# A nanobody against a SUKH-3 domain protein

The target is a SUKH-3 domain-containing protein from Actinomycetes, and the sequence used may be just one domain of it.

Target sequence: MSEERERRWSAETDRVLRQVGWYPGRSVSTAEWENTLREHGGFEIHEAARRFLAEFGGLESTERGPGQTMARMGFTLDPTVAEWEEEIFDVLSEEAGTNLYPIGEADRRNLYLGIAPNGEVYVGMDSVTQLAETADEALEKLVEGIR

The binder is a nanobody (VHH) of 126 residues, numbered sequentially along the chain rather than by an antibody scheme.

Starting binder: EVQLQASGGGLVQAGGSLRLSCAASGRTFSIVPMAWFRQAPGKEREFVTAINWKRGSTSYTDSVKGRFTISRDNAKNTVYLEMNSLKPEDTAVYYCATKGLFSPPRPGFEERFDYWGQGTQVTVSS

Structure prediction before any mutation:
Amino acid sequence: MSEERERRWSAETDRVLRQVGWYPGRSVSTAEWENTLREHGGFEIHEAARRFLAEFGGLESTERGPGQTMARMGFTLDPTVAEWEEEIFDVLSEEAGTNLYPIGEADRRNLYLGIAPNGEVYVGMDSVTQLAETADEALEKLVEGIR
Amino acid sequence: EVQLQASGGGLVQAGGSLRLSCAASGRTFSIVPMAWFRQAPGKEREFVTAINWKRGSTSYTDSVKGRFTISRDNAKNTVYLEMNSLKPEDTAVYYCATKGLFSPPRPGFEERFDYWGQGTQVTVSS
């Protein structure tokens, strides 16, 4: 008997991620995103970003309504929202003290999402805030409206 | 609060050359990307080329690669578009565009540009 489906995130996060197209073992090509961001911004992907985008890239949630501690915000896990935005990411990375790679946007396109080489996830535009220590925690916070 | 002035358009025969200029004024940032778009009569506006100020990287739409060159003069806050080997298909109004440093993310590339010049007409006769 297996318990692994209950350990990654809540049942609600699992429901939403599956609803938007995620499934266990999902792996999509990241090559076109990597090329676009290299050519249009000089971004160089690190392994944590590649792993994240292979599993979650391309997913979009427009869920609305109350969350656990705040309203649920939509998000799009398409790193090319940062195409030609390396100046913003240079500022965000400097403030965070780590090399952030774009993984999408949140809050109805008000905020960029970035991931550090250690897997920490940050959110920001003119300043940066650590959203979570891991990608799984970040997704749960985004899906369920958790500060 | 950035104003862009595009200039340098005109009438030229196929195979000829033109140089466009786009001067920025107002509250400009030294690390803002600059791009050229164009719109032919009856068609949607399309991306032509862009330059990233900090890294110097450039991008060109396929139809202009090898014929068009974008460059920037930091001291003048001006971007240039050198157009060579012009074809009748290059006939369009050419717009320069830039964005503010803290523009929010958007799914469309063109939508990320907040400030647009009024355009300059390029006409290439056959």

The site centres on an acidic loop and helix of the target, from Glu83 to Val91, with Trp84 among the glutamates. Around them lie the target's His40–Gly42 loop, Arg108–Tyr112 segment and Met125–Asp126 loop. All structures and outcomes here are a model's predictions, unverified by experiment.

Each step makes one or more substitutions in the parent sequence, the best design so far, and is ranked against it. Target residues are labelled as such, and all others belong to the binder.

## CDR2 and the middle of CDR3

Step 1. What does p.Ser57Pro do in CDR2, where the serine only grazes target Glu39, Trp84 and Glu86?

Result: The variant ranks lower and is dropped. The model finds no reliable pose for it. With little contact to lose, the cause may be proline's restriction of the backbone.

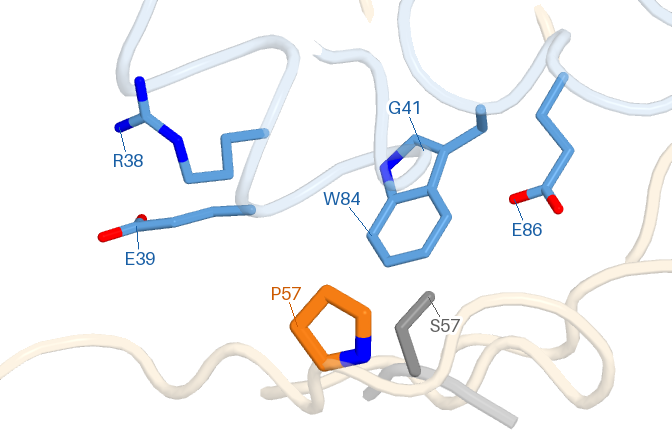
p.Ser57Pro near target Glu39, Trp84 and Glu86, with the old side chain gray, the new one orange and target residues blue. Throughout, dashed lines are the polar contacts of just the one model drawn; the text counts only contacts that most of the models share.

Step 2. Pro105 in CDR3 nestles against target Val81, Glu105 and the stretch from Arg109 to Tyr112. How does p.Pro105Gln fare?

Result: It ranks lower, and its placement is uncertain. A flexible, polar glutamine probably fits this spot less well than the compact ring, so Pro105 stays.

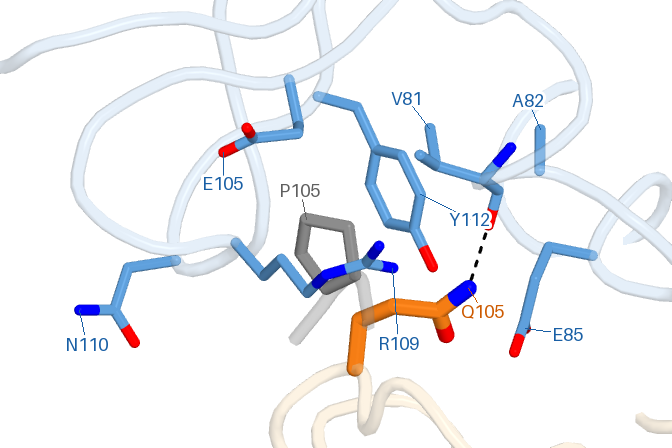
p.Pro105Gln with target Val81, Arg109, Asn110 and Tyr112.

Step 3. Gly108 in CDR3 makes no stable contact with the target. What follows from p.Gly108Pro?

Result: The design ranks higher and becomes the parent sequence. Pro108 has no stable contact either, but the interface shifts. Phe47 meets target Trp84, the Lys54 backbone hydrogen-bonds to target Glu87, and Ser57 bonds to target Glu86. Lys99 and Pro104 lose some packing, and Arg112 loses a hydrogen bond. Proline plausibly acts indirectly, by stiffening CDR3 in a useful shape.

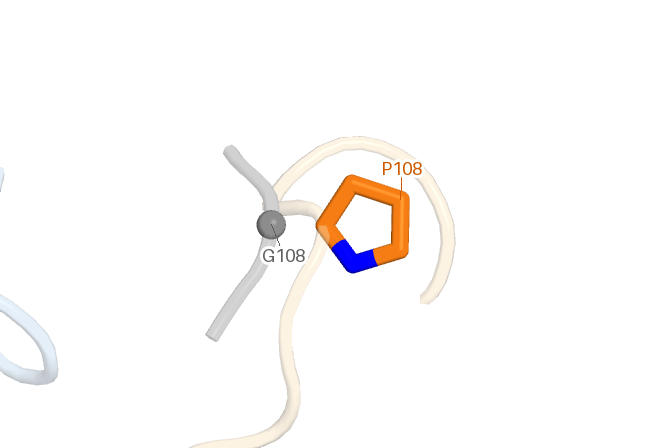
p.Gly108Pro, with no target residue close enough to draw.

Step 4. What happens with p.Pro104Ser, at a CDR3 proline that rests on target Asn110?

Result: The rank is far lower, with no dependable pose, and the substitution is set aside. In this parent sequence, the ring may help hold the loop against the target.

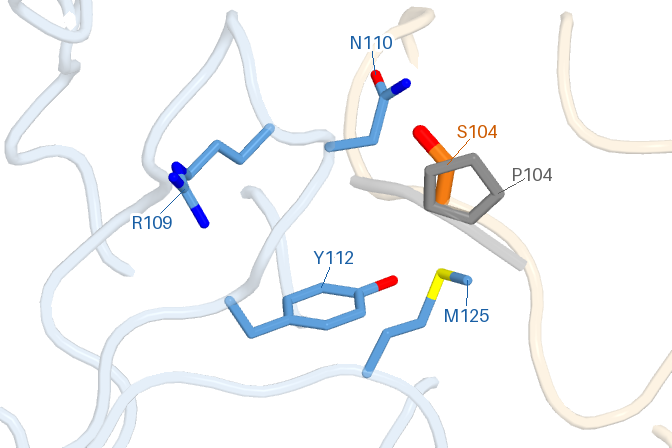
p.Pro104Ser with target Arg109, Asn110, Tyr112 and Met125.

Step 5. Lys54 in CDR2 lies against target Glu87 and bonds to it through its backbone, while Pro107 in CDR3 leans on target Arg109. How do p.Lys54Glu and p.Pro107Leu fare together?

Result: The pair ranks far lower, cannot be placed with confidence and is discarded. Glutamate could repel target Glu87, and leucine could loosen CDR3, but their effects cannot be separated.

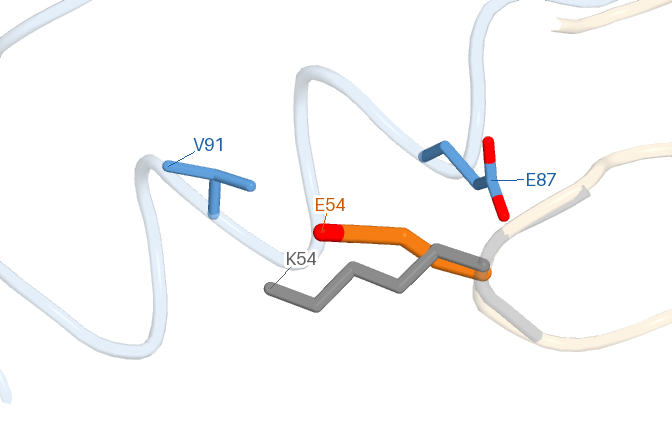
p.Lys54Glu near target Glu87 and Val91, with the variant laid onto the earlier design's pose.

## CDR3 between target Glu85 and Met125

Step 6. Lys99 forms a salt bridge with target Glu85. What is the effect of p.Lys99Tyr?

Result: This variant ranks far lower and has no trustworthy pose, so Lys99 remains. Neutral tyrosine cannot form the salt bridge, and presumably nothing makes up for it here.

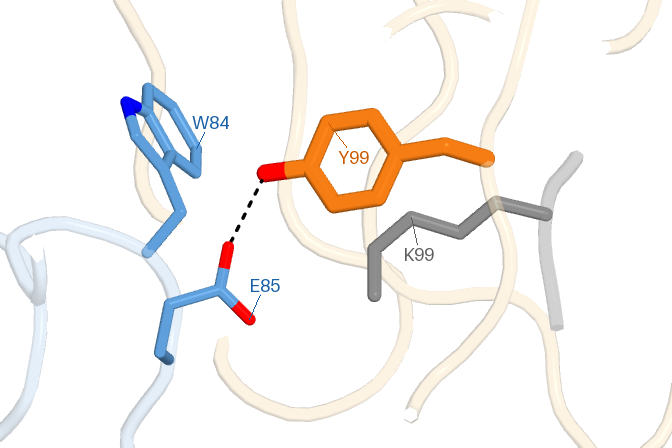
p.Lys99Tyr beside target Trp84 and Glu85.

Step 7. Phe102 covers target Val91, Met125 and Asp126. Where does p.Phe102Ala leave the design?

Result: It ranks lower, with its position on the target in doubt. Alanine is probably too small to cover this partly hydrophobic patch, and Phe102 is retained.

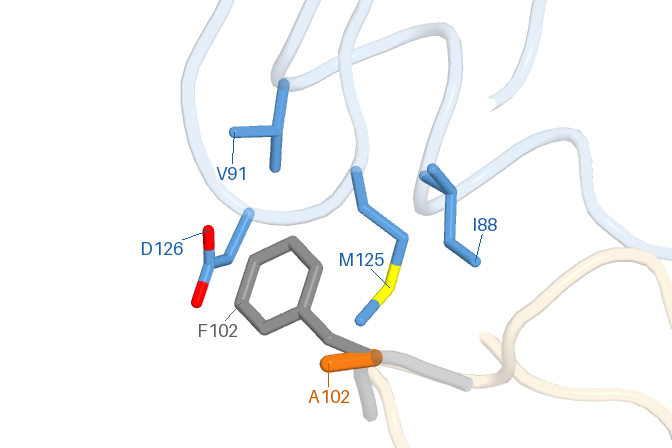
p.Phe102Ala with target Ile88, Val91, Met125 and Asp126.

Step 8. What if p.Lys99Tyr and p.Pro104Ser are combined, replacing both the lysine paired with target Glu85 and the proline on target Asn110?

Result: Together they rank higher and are carried forward, although each alone ranks far lower. Tyr99 merely brushes target Trp84 and Glu85, as Ser104 does target Asn110 and Met125. Arg106, however, now packs against target Glu85 and forms a salt bridge with it, and Pro33 reaches target Trp84. Phe47, Ser103 and Pro105 give up contacts. One reading is that serine lets the loop rearrange while tyrosine frees the glutamate for Arg106, so that each substitution needs the other.

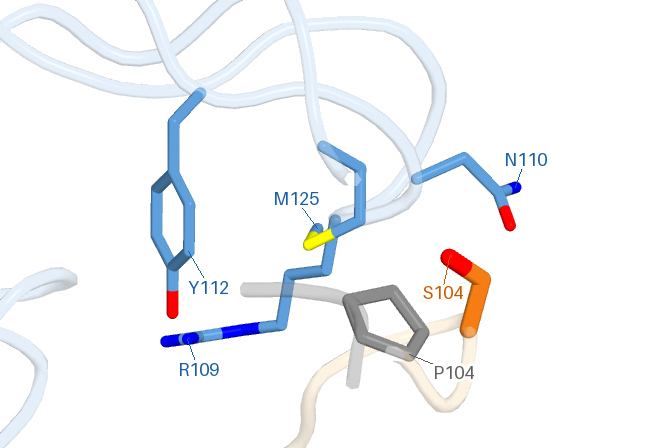
p.Pro104Ser with target Arg109, Asn110, Tyr112 and Met125.

Step 9. How does the set p.Ile51Leu, p.Tyr99Leu, p.Ser104Thr and p.Arg106Leu fare? Ile51 in CDR2 skims target Trp84, and Tyr99 and Ser104 make the light contacts just described. Besides its salt bridge to target Glu85, Arg106 packs against target Tyr112 and bonds through its backbone to target Arg109.

Result: The set ranks far lower, yields no convincing pose and is not kept. Losing the charge of Arg106 is a likely contributor, though that substitution is not tested alone.

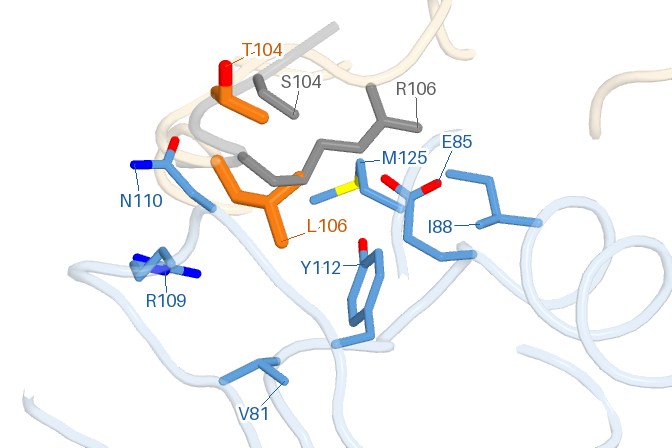
p.Arg106Leu and p.Ser104Thr with target Glu85, Arg109, Asn110 and Tyr112.

## The loops around target Trp84

Step 10. Pro33 in CDR1 and Asn52 in CDR2 both sit against target Trp84, and Asn52 hydrogen-bonds to target Glu86 and Glu87. Trp53 lightly touches target Glu87, and Ser57 grazes target Glu39, Gly41 and Trp84. What comes of p.Pro33Trp, p.Asn52Leu, p.Trp53Tyr and p.Ser57Leu?

Result: The design ranks far lower, without a reliable pose, and the parent sequence stands. Added bulk may crowd target Trp84, and leucines offer the nearby acids no polar partner. No single substitution can be blamed.

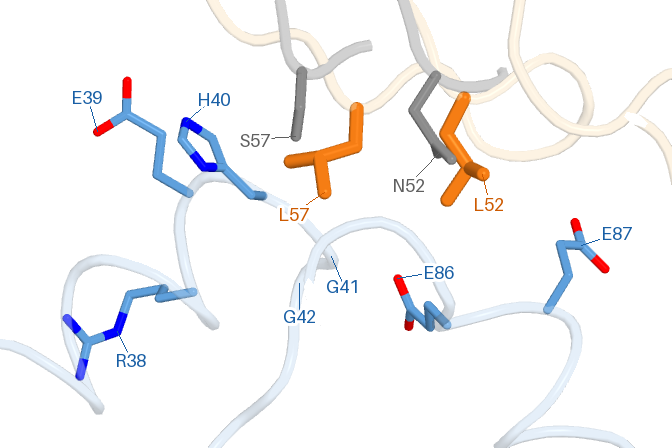
p.Ser57Leu and p.Asn52Leu with target His40, Gly41, Glu86 and Glu87.

Step 11. Ser57 still only grazes target Glu39, Gly41 and Trp84. What does p.Ser57Arg do?

Result: It ranks higher, giving a new parent sequence. Arg57 forms a salt bridge with target Glu86, bonds to the backbone of target His40, and packs against target His40 and Trp84. Its length and positive charge appear to suit this acidic edge. Elsewhere, Ile31 reaches target Ile88, the Arg55 backbone bonds to target Glu87, and Tyr99 bonds to target Glu85, while Phe102, Arg106 and Pro108 each lose some contact.

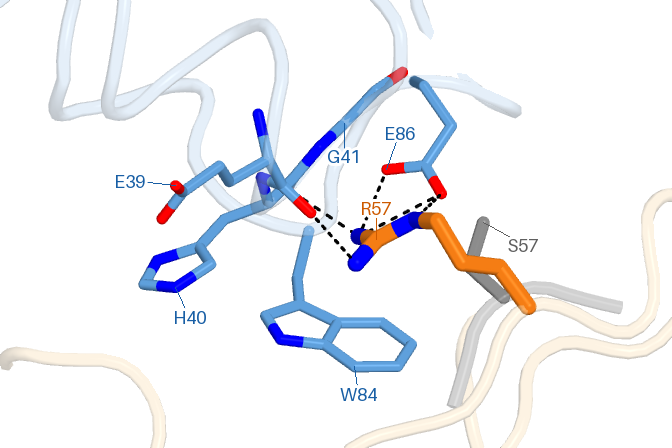
p.Ser57Arg with target His40, Trp84 and Glu86, with the old binder laid onto the new pose.

Step 12. Asn52 lies against target Trp84 and Glu87 and hydrogen-bonds to target Glu86. Arg55 bonds to target Gly41 and Glu87, rests on target Glu86 and forms a salt bridge with target Asp90. How do p.Asn52Ser and p.Arg55Lys fare?

Result: The pair ranks lower and is left out. Ser52 barely reaches its target neighbours, and Lys55 keeps only the salt bridge. Arg57 gains packing on target Gly41 and Phe109 on target Glu83, while Arg106 loses its packing on target Arg109. The thinner hydrogen bonding may go uncompensated in this background.

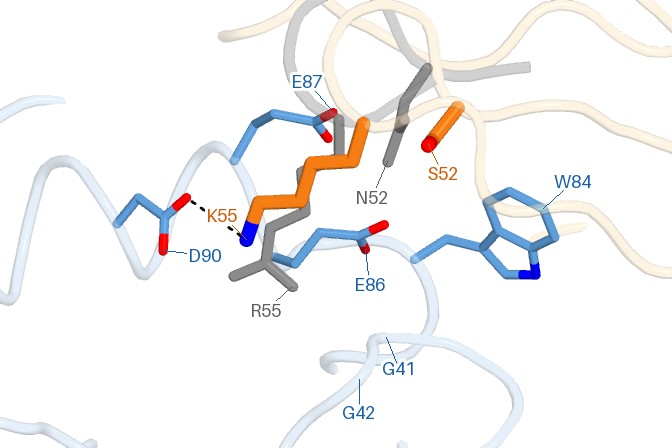
p.Arg55Lys and p.Asn52Ser with target Gly41, Trp84, Glu86, Glu87 and Asp90.

Step 13. What follows from p.Ile31Thr, p.Arg57Leu, p.Ser59Pro and p.Arg106Asn? Ile31 in CDR1 contacts target Glu87 and Ile88, and Ser59 in CDR2 contacts target Trp84. Arg57 and Arg106 form salt bridges with target Glu86 and Glu85, respectively.

Result: The rank is far lower and the pose unresolved, so none is kept. Removing both positive charges from an acidic site is a plausible cause, but the other substitutions may contribute.

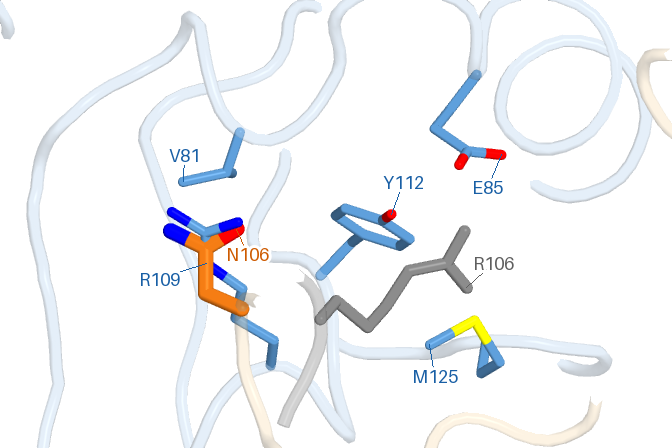
p.Arg106Asn near target Glu85, Arg109 and Tyr112, with the variant laid onto the earlier design's pose.

Step 14. Ile51 skims target Trp84, and Tyr99 hydrogen-bonds to target Glu85. What do p.Ile51Val and p.Tyr99Glu do?

Result: They rank lower and are dropped. Val51 touches as lightly as isoleucine does, and Glu99 has no stable contact. Ile31 and Leu101 lose their packing on target Ile88, and Pro33 on target Trp84, despite gains at Arg57 and Arg106. Repulsion between Glu99 and target Glu85 is a reasonable but unisolated explanation.

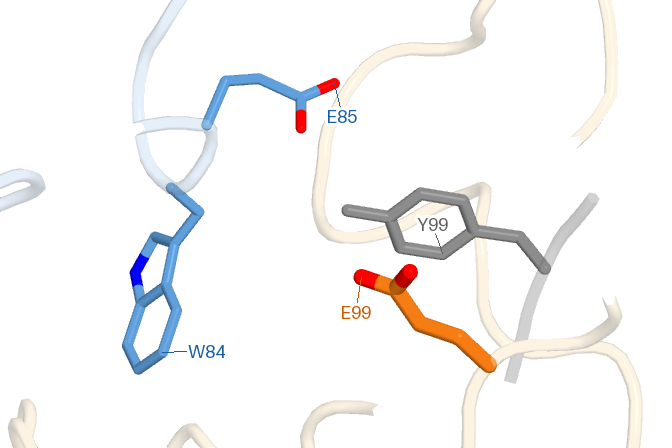
p.Tyr99Glu beside target Trp84 and Glu85.

## CDR2 and the first half of CDR3

Step 15. What happens when p.Asn52Ser and p.Arg55Lys come with p.Gly100Leu and p.Ser103Thr? Asn52 and Arg55 make the contacts given in step 12, including those to target Glu86 and Asp90. Gly100 has no stable contact, and Ser103 brushes target Asn110.

Result: This combination ranks higher and becomes the parent sequence. Ser52 packs against target Trp84, and Lys55 rests on target Glu86 while keeping the salt bridge to target Asp90. Leu100 has no stable contact, and Thr103 just reaches target Met125. Phe102 gains packing on target Ile88 and Val91, and Arg57 on target Gly41. Ile31 leaves target Ile88, and Arg57 and Tyr99 each lose a hydrogen bond. Comparison with step 12 shows that one or both CDR3 substitutions matter, perhaps by positioning Phe102.

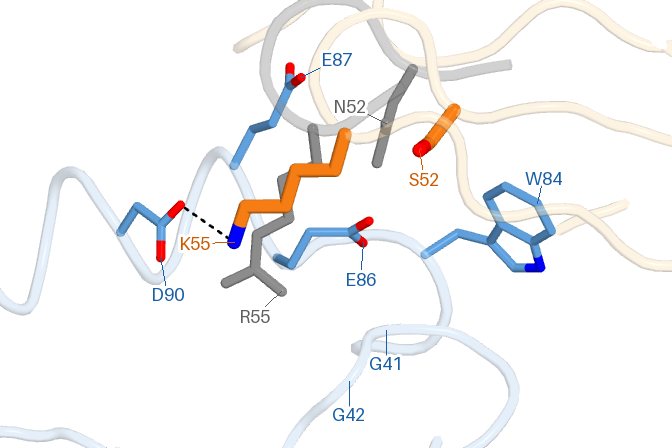
p.Arg55Lys and p.Asn52Ser with target Trp84, Glu86, Glu87 and Asp90.

Step 16. Thr103 makes only glancing contact with target Met125. How does p.Thr103Leu fare?

Result: It ranks lower, so threonine stays. Leu103 has no stable contact with the target. So small a change in contacts does little to explain the outcome.

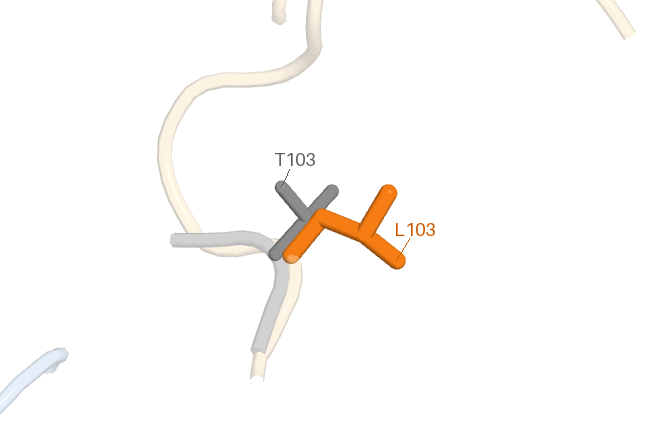
p.Thr103Leu, with no target residue close enough to draw.

## What the target wants from a binder

The best design comes from step 15. It ranks far higher than the start, and its interface is predicted with confidence. It carries p.Asn52Ser, p.Arg55Lys, p.Ser57Arg, p.Lys99Tyr, p.Gly100Leu, p.Ser103Thr, p.Pro104Ser and p.Gly108Pro.

Final binder: EVQLQASGGGLVQAGGSLRLSCAASGRTFSIVPMAWFRQAPGKEREFVTAISWKKGRTSYTDSVKGRFTISRDNAKNTVYLEMNSLKPEDTAVYYCATYLLFTSPRPPFEERFDYWGQGTQVTVSS

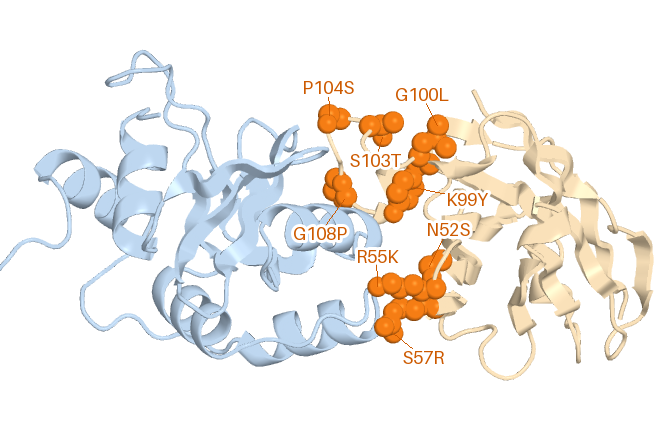
The final complex, with the target pale blue, the binder pale orange and side chains that differ from the start shown as orange spheres.

The predictions favor positive side chains facing the target's acids: Arg106 and Arg112 at target Glu85, Lys55 at target Asp90, and Arg57 beside the target's Gly41 loop. Around target Trp84, they favor compact residues, namely Pro33, Ala50, Ser52 and Ser59, together with the ring of Phe109. The patch formed by target Ile88, Val91 and Met125 suits a large hydrophobic group such as Phe102, with Leu101 alongside. Pro105 and Pro108 rest on target Arg109 and probably help shape CDR3.

The predictions disfavor proline at 57, glutamine at 105, alanine at 102 and leucine at 103. Designs that add glutamate at 54 or 99, or remove Arg106, also rank lower, though always with other substitutions present. Some choices are favored only in company: Tyr99 with Ser104, and Ser52 and Lys55 with the accompanying changes at 100 and 103.